Mutating a minibinder against a Parapedobacter DUF2383 protein

The target was a DUF2383 domain-containing protein from Parapedobacter.

Target sequence: MENLNITMECLHDLVAFHTERIKGYETLLTALPPESQHLTTLFDAFIKQSVDMKAELLGAAGAVWGAGEKQAQQQGKFGLAWSVVKAVFSSRMPTYPLEKCKSGENALLIAYHSIEGTEGLHPSVRTLVNRQKREVIDARDWIVPFERRGTPPSHRQLATVS

Starting binder sequence: DELKRKFFEKLFNAFTSLLYEFLEKNGNSEKAIEKFLKVAEVFDKGDFSFEDLLKIIDEEIKDSDPEIKEFLEKFRKVVKEMEKKYEKEKKKKQ

Predicted starting complex, target first:
Amino acid sequence: MENLNITMECLHDLVAFHTERIKGYETLLTALPPESQHLTTLFDAFIKQSVDMKAELLGAAGAVWGAGEKQAQQQGKFGLAWSVVKAVFSSRMPTYPLEKCKSGENALLIAYHSIEGTEGLHPSVRTLVNRQKREVIDARDWIVPFERRGTPPSHRQLATVS
Amino acid sequence: DELKRKFFEKLFNAFTSLLYEFLEKNGNSEKAIEKFLKVAEVFDKGDFSFEDLLKIIDEEIKDSDPEIKEFLEKFRKVVKEMEKKYEKEKKKKQ
Repeated sequence: MENLNITMECLHDLVAFHTERIKGYETLLTALPPESQHLTTLFDAFIKQSVDMKAELLGAAGAVWGAGEKQAQQQGKFGLAWSVVKAVFSSRMPTYPLEKCKSGENALLIAYHSIEGTEGLHPSVRTLVNRQKREVIDARDWIVPFERRGTPPSHRQLATVS
Repeated sequence: DELKRKFFEKLFNAFTSLLYEFLEKNGNSEKAIEKFLKVAEVFDKGDFSFEDLLKIIDEEIKDSDPEIKEFLEKFRKVVKEMEKKYEKEKKKKQ
């Protein structure tokens, strides 16, 4: 039997994770050094993806079970995903933008996996979550070209195997 | 220490990547999640050391199911490799 409260909590958790993803990239964008300005296109694409995905999640919550936003931080099974998100954003020190990006994307995927496996999730929402998860997985390929582009040669060796 | 922070961010990236691979292959397990949370909490602390991370990994390997032990042993190897690289770069800057 589907559980409406569990489904709504899962939807609102994913909305919260996308809110953190957007905030994270907006923060990185405001602090990008000149040598990393090529990353603007990549981070803008991730922000747009999260904006679109949030709209889909809120639509599912509103259209099927009525309007309402709820904070759903009570369940231990989501604790791993939130612990990872917390660790990604816990530092106030300058960071390496692409390393922060990779860790943040992994955190989002961990959240999707945890919610995807939730007992009692409405089947139509599980289908939406599965599709969004695949899109986020595919979006990691966007990072690959940016790892090489814009790298200053003066302090970096050519591909060092270690 | 800015150099140490660099390596901890790389380690956290490796941990989250391996963690996602584990969850995709093996699914959720309350035992696995409990152990991974203990490891993840080390990254949330401000004063963090390779020794503390390795100690927690070694403690959580005990009594672990084979798939959880395999994950922790993979991550342990990454941690030791990063420790060696960190020490090497630390000496270059001295």

Every structure and outcome described here was computed, and none was confirmed by experiment.

The first mutant carried Glu9→Thr, which was predicted to weaken the interaction relative to the starting design. Glu9, on the binder's first helix, had rested against Thr95 in a target loop. The threonine mutant could not be placed reliably on the target, perhaps because it had lost glutamate's reach or charge, and it was dropped.

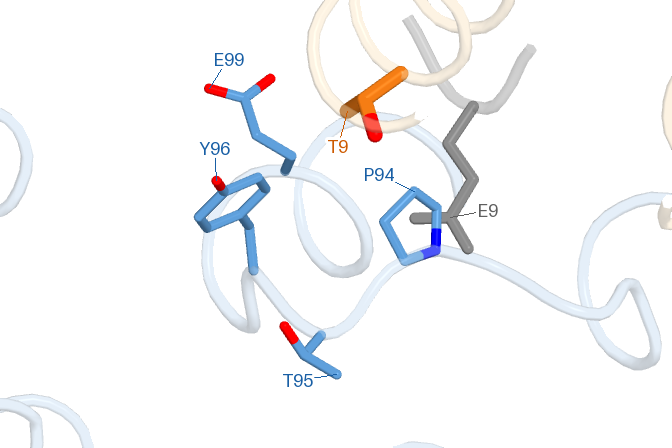
Glu9→Thr near the target's Thr95, Tyr96 and Glu99, with the old side chain gray, the new one orange and target residues blue. Dashes in these pictures mark polar contacts in a single prediction; the text goes by what most predictions agree on, which may be fewer bonds.

With Glu24→Leu + Leu37→Met, the binder was expected to bind about as before. Position 24, on the first helix, only grazed the target's His113 and Lys133 with either side chain. On the second helix, Leu37 had leaned on the target's Leu80, whereas methionine merely brushed Ser83. Neither hydrophobic replacement found substantial new packing, and the starting design stayed in place.

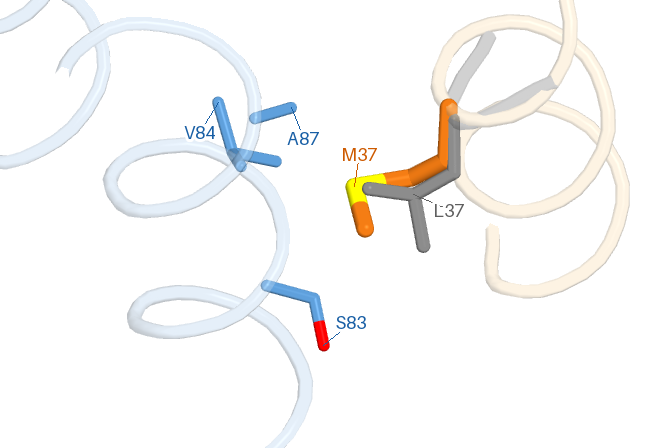
Leu37→Met near the target's Ser83, Val84 and Ala87, with the old binder overlaid on the new pose.

Carrying Leu19→Ala + Lys85→Leu, the modelled complex appeared less stable than the best design so far. The binder's Leu19 had lain against the target's Leu80 and Ile110, while Lys85, on the fourth helix, had no consistent contact. No trustworthy pose emerged, and the pair was discarded. Trimming a hydrophobic contact to a methyl group seemed the likelier cause, although the mutations were not tested separately.

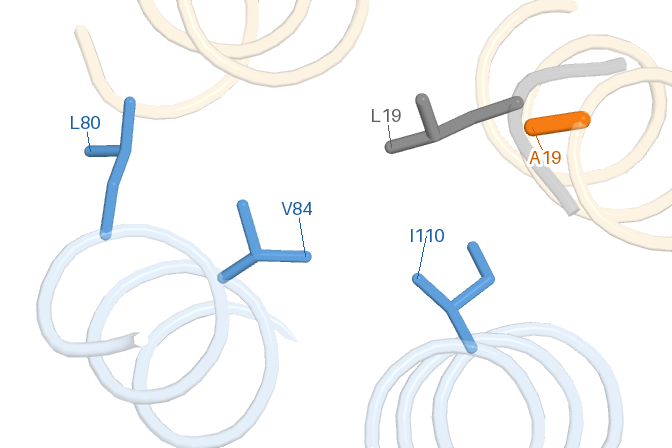
Leu19→Ala beside the target's Leu80, Val84 and Ile110.

When the binder acquired Glu9→Ser, the complex was predicted to be less stable. As with threonine, the contact with the target's Thr95 gave way to an uncertain pose, and the mutation was not kept. A short, neutral hydroxyl side chain seemed a poor substitute for this glutamate.

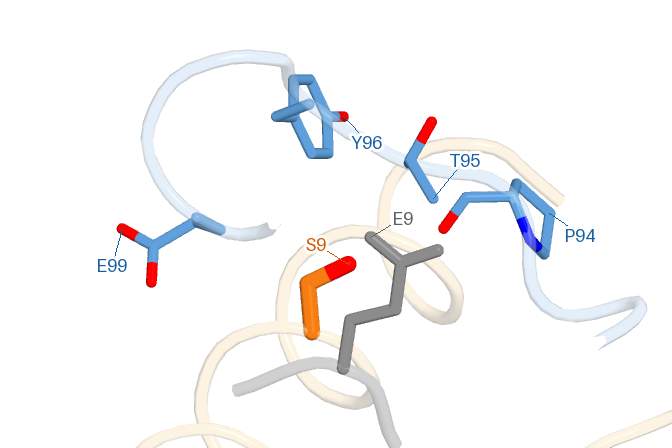
Glu9→Ser near the target's Pro94, Thr95, Tyr96 and Glu99.

The pair Glu9→Asp + Leu37→His left the predicted interaction about the same. The binder's Asp9 kept the contact with the target's Thr95, also touched Glu99, and hydrogen-bonded to the backbone of Tyr96. His37 only skimmed the target's Gly79, Leu80 and Ser83. Since aspartate is short too, the comparison with serine and threonine suggested that the carboxylate mattered more than length at position 9. Neither mutation was carried forward.

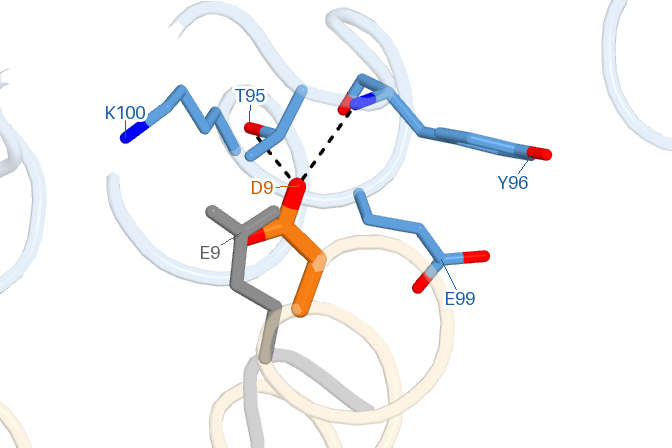
Glu9→Asp among the target's Thr95, Tyr96, Glu99 and Lys100.

Once Tyr20→Glu + Asp44→Met was introduced, the binder was predicted to bind more tightly. Tyr20, on the first helix, had packed against the target's Leu109, Ile110 and Lys133. Glutamate still touched Leu109, but now also hydrogen-bonded to His113 and formed a salt bridge with Arg140. Position 44, on the second helix, hardly reached the target's Ala87 before or after.

Elsewhere, the binder's Glu24 and Asn28 settled against the target's His113 and Ser114, while its Phe12 and Leu19 lost some hydrophobic contacts. Pairing an acid with the target's arginine was a plausible source of the gain, though no mutant isolated it. This became the best design so far, with both mutations retained.

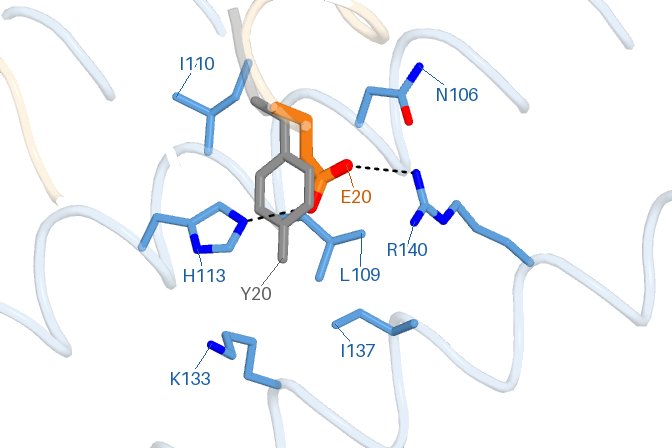
Tyr20→Glu with the target's Leu109, Ile110, His113, Lys133 and Arg140.

With Leu23→Tyr + Glu24→Tyr, the computed complex appeared far less stable than the best design so far. The binder's Leu23 had fitted against the target's Ile110 and His113, and Glu24 by now touched His113 and formed a salt bridge with Lys133. The mutant had no dependable pose and was rejected. Adjacent aromatic rings may have crowded the target helix, and the charge pairing was no longer possible.

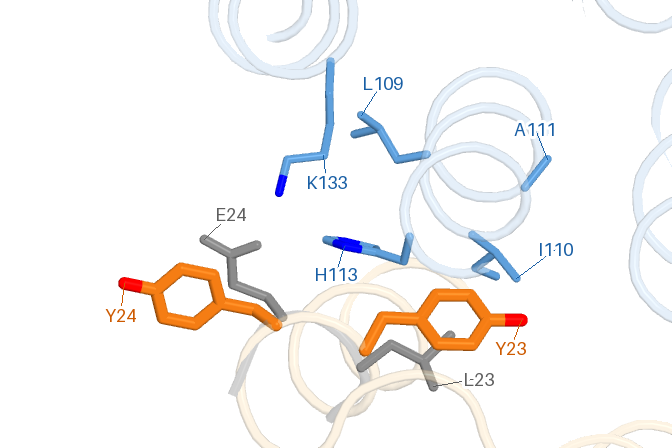
Leu23→Tyr + Glu24→Tyr overlaid on the earlier pose, near the target's Ile110, His113 and Lys133.

Given Leu37→Val, the complex was expected to be much less stable. In the best design so far, Leu37 lay against the target's Ser83 and Val84, but with valine the binder's position became uncertain, so leucine stayed. Methionine and histidine had been tolerated in earlier double mutants. Valine is shorter than either and branches next to the backbone, so it may have lacked reach or suited the helix poorly.

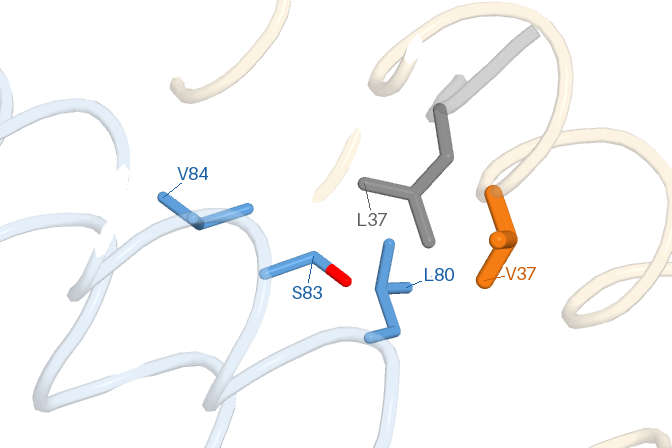
Leu37→Val beside the target's Leu80, Ser83 and Val84.

Ser17→Leu + Glu24→Gln was predicted to weaken the interaction greatly. Ser17, on the first helix, had only just met the target's Asn106, and Glu24 had paired with Lys133. No reliable pose was found, and the mutant was set aside. Leucine may have been too bulky, or neutral glutamine may have cost a useful salt bridge. Leucine at position 24 had been tolerated earlier, before that bridge formed, so any need for the charge probably depended on the surrounding design.

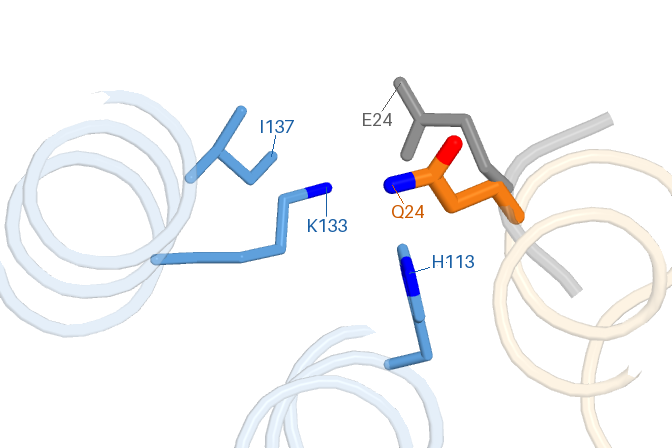
Glu24→Gln overlaid on the earlier pose, near the target's His113, Lys133 and Ile137.

After Lys6→Tyr, the binder was expected to hold the target more tightly. Lys6, early in the first helix, had been making only glancing contact with the target's Tyr96. Tyrosine packed against it, and the binder's Lys10 gained packing with the target's Glu99. A broad ring probably covered the aromatic loop residue better than a flexible lysine could. This mutant became the best design so far.

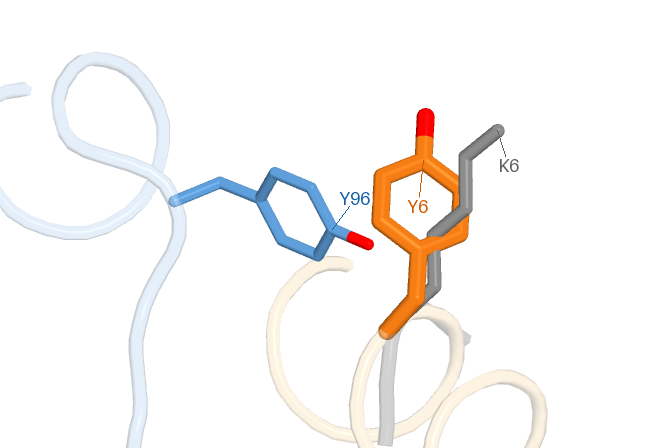
Lys6→Tyr beside the target's Tyr96.

Carrying Ala40→Leu, the modelled complex appeared much less stable than the best design so far. Ala40, on the second helix, had made no lasting contact, whereas leucine pressed against the target's Ser83 and Val84. The binder shifted, gaining contacts with the target's Met93, Pro94 and Ala87, but its Asn13 lost hydrogen bonds to Ser103 and Asn106 and packing against Lys102. The added bulk seemed to buy local packing at the expense of a more valuable polar site, and alanine was retained.

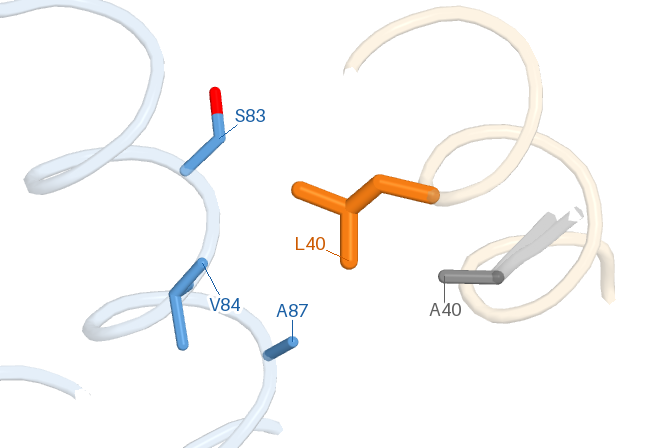
Ala40→Leu with the target's Ser83, Val84 and Ala87.

When the binder took on Asn13→Arg, predicted stability fell sharply. Asn13, midway along the first helix, had hydrogen-bonded to the target's Glu99, Ser103 and Asn106 while lying against Lys102. The mutant could not be positioned with confidence and was dropped. A long, positively charged arginine probably could not reproduce the close hydrogen bonding of a compact amide.

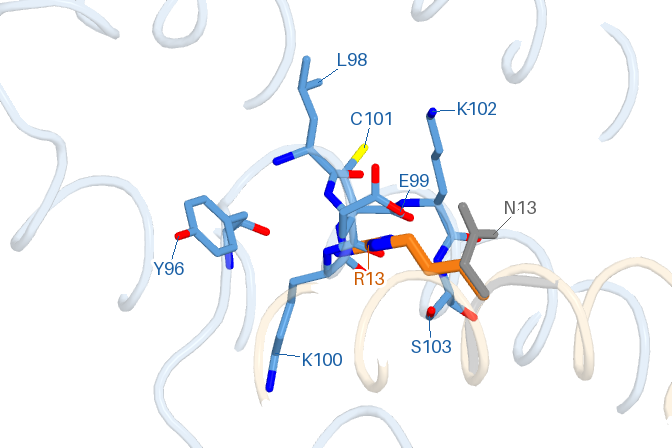
Asn13→Arg overlaid on the earlier pose, near the target's Glu99, Lys102 and Ser103.

Asn28→Leu + Lys45→Met was predicted to weaken the interaction severely. Position 28, in the loop after the binder's first helix, touched the target's Ser114 with either side chain, and position 45, on the second helix, had no persistent contact in either form. The pose moved, and the binder's Phe36 lost its packing against the target's Val84. These modest contact changes did not explain so large an effect. Neither mutation was kept.

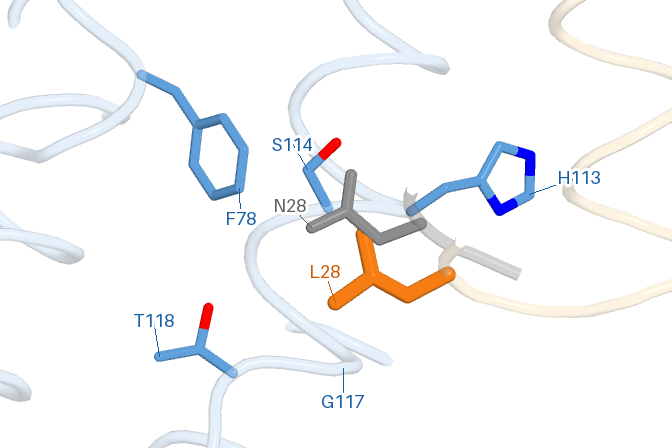
Asn28→Leu near the target's His113, Ser114 and Gly117.

With Asn13→Val + Glu20→Asp in place, the binder was expected to bind more loosely. It adopted a different pose, in which Val13, unable to make asparagine's side-chain hydrogen bonds, barely reached the target's Arg92. The shorter Asp20 preserved the salt bridge to the target's Arg140 but left Leu109 and His113 for Lys102 and Asn106, coming close to the like-charged Glu99. Keeping that bridge was apparently not enough to preserve the fit, and the pair was discarded.

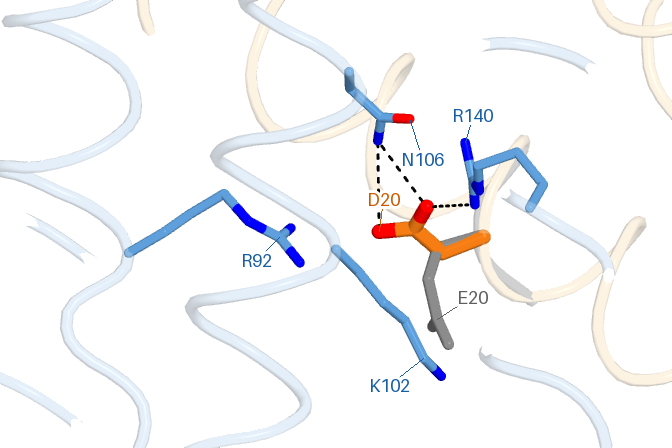
Glu20→Asp near the target's Lys102, Asn106 and Arg140, with the old binder overlaid on the new pose.

Carrying Glu30→Pro + Met44→Leu, the computed complex appeared far more stable than the best design so far. Glu30, near the start of the second helix, had touched the target's Leu80, whereas proline made no regular contact. Met44 had only grazed the target's Ala87, but leucine packed against Val88. The pose shifted, bringing the binder's Glu2 onto the target's Met93 and Pro94 and into a hydrogen bond with the backbone of Thr95.

The losses included the salt bridge from the binder's Lys10 to the target's Glu99 and the contact from its Phe12 to Val88. Leucine plausibly suited the hydrophobic valine, and proline may have steadied the start of the helix, but their contributions could not be separated. Both were kept.

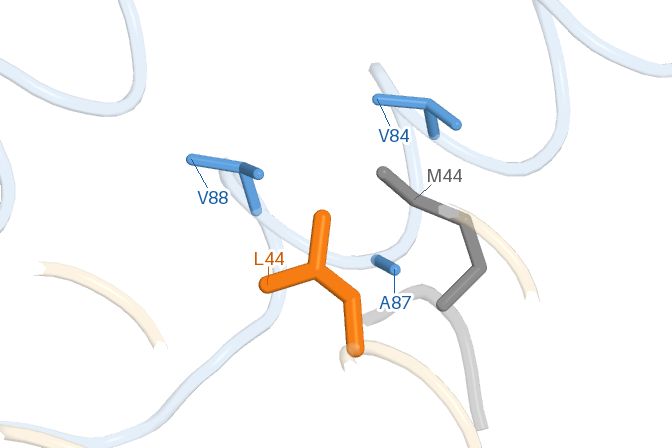
Met44→Leu near the target's Val84, Ala87 and Val88, with the old binder overlaid on the new pose.

The best design overall differed from the start by Lys6→Tyr + Tyr20→Glu + Glu30→Pro + Asp44→Leu. It had a confidently modelled interface and was predicted to bind far better than the starting design.

Final binder sequence: DELKRYFFEKLFNAFTSLLEEFLEKNGNSPKAIEKFLKVAEVFLKGDFSFEDLLKIIDEEIKDSDPEIKEFLEKFRKVVKEMEKKYEKEKKKKQ

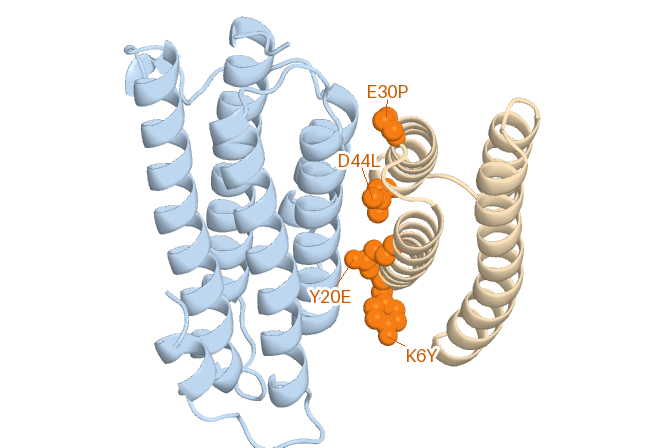
The whole final complex, with the target pale blue, the binder pale orange and side chains that differ from the start shown as orange spheres.

For this target, the predictions favored hydrophobic side chains facing the helical surface around Leu80, Val84, Val88 and Ile110. The binder supplied these through Phe12, Leu19, Phe36, Leu37 and Leu44, with Leu23 and Ile33 against the target's His113. Along the target loop from Ser91 to Tyr96, they favored an aromatic ring at binder position 6 and an acid at position 9, with Glu2 adding hydrogen bonds. A compact amide at position 13 suited the target's Ser103 and Asn106, and glutamate at position 20 suited its Arg140. Proline at position 30 accompanied the large gain without steadily touching the target.

The predictions argued against serine or threonine at binder position 9, arginine at 13, valine at 37 and leucine at 40. Less certainly, because the mutations came in pairs, they discouraged shrinking Leu19, enlarging Ser17 or Leu23, replacing Asn28 with leucine, and neutralizing Glu24 while it paired with the target's Lys133. Extra packing appeared most useful when the binder's Asn13 could still hydrogen-bond to the target.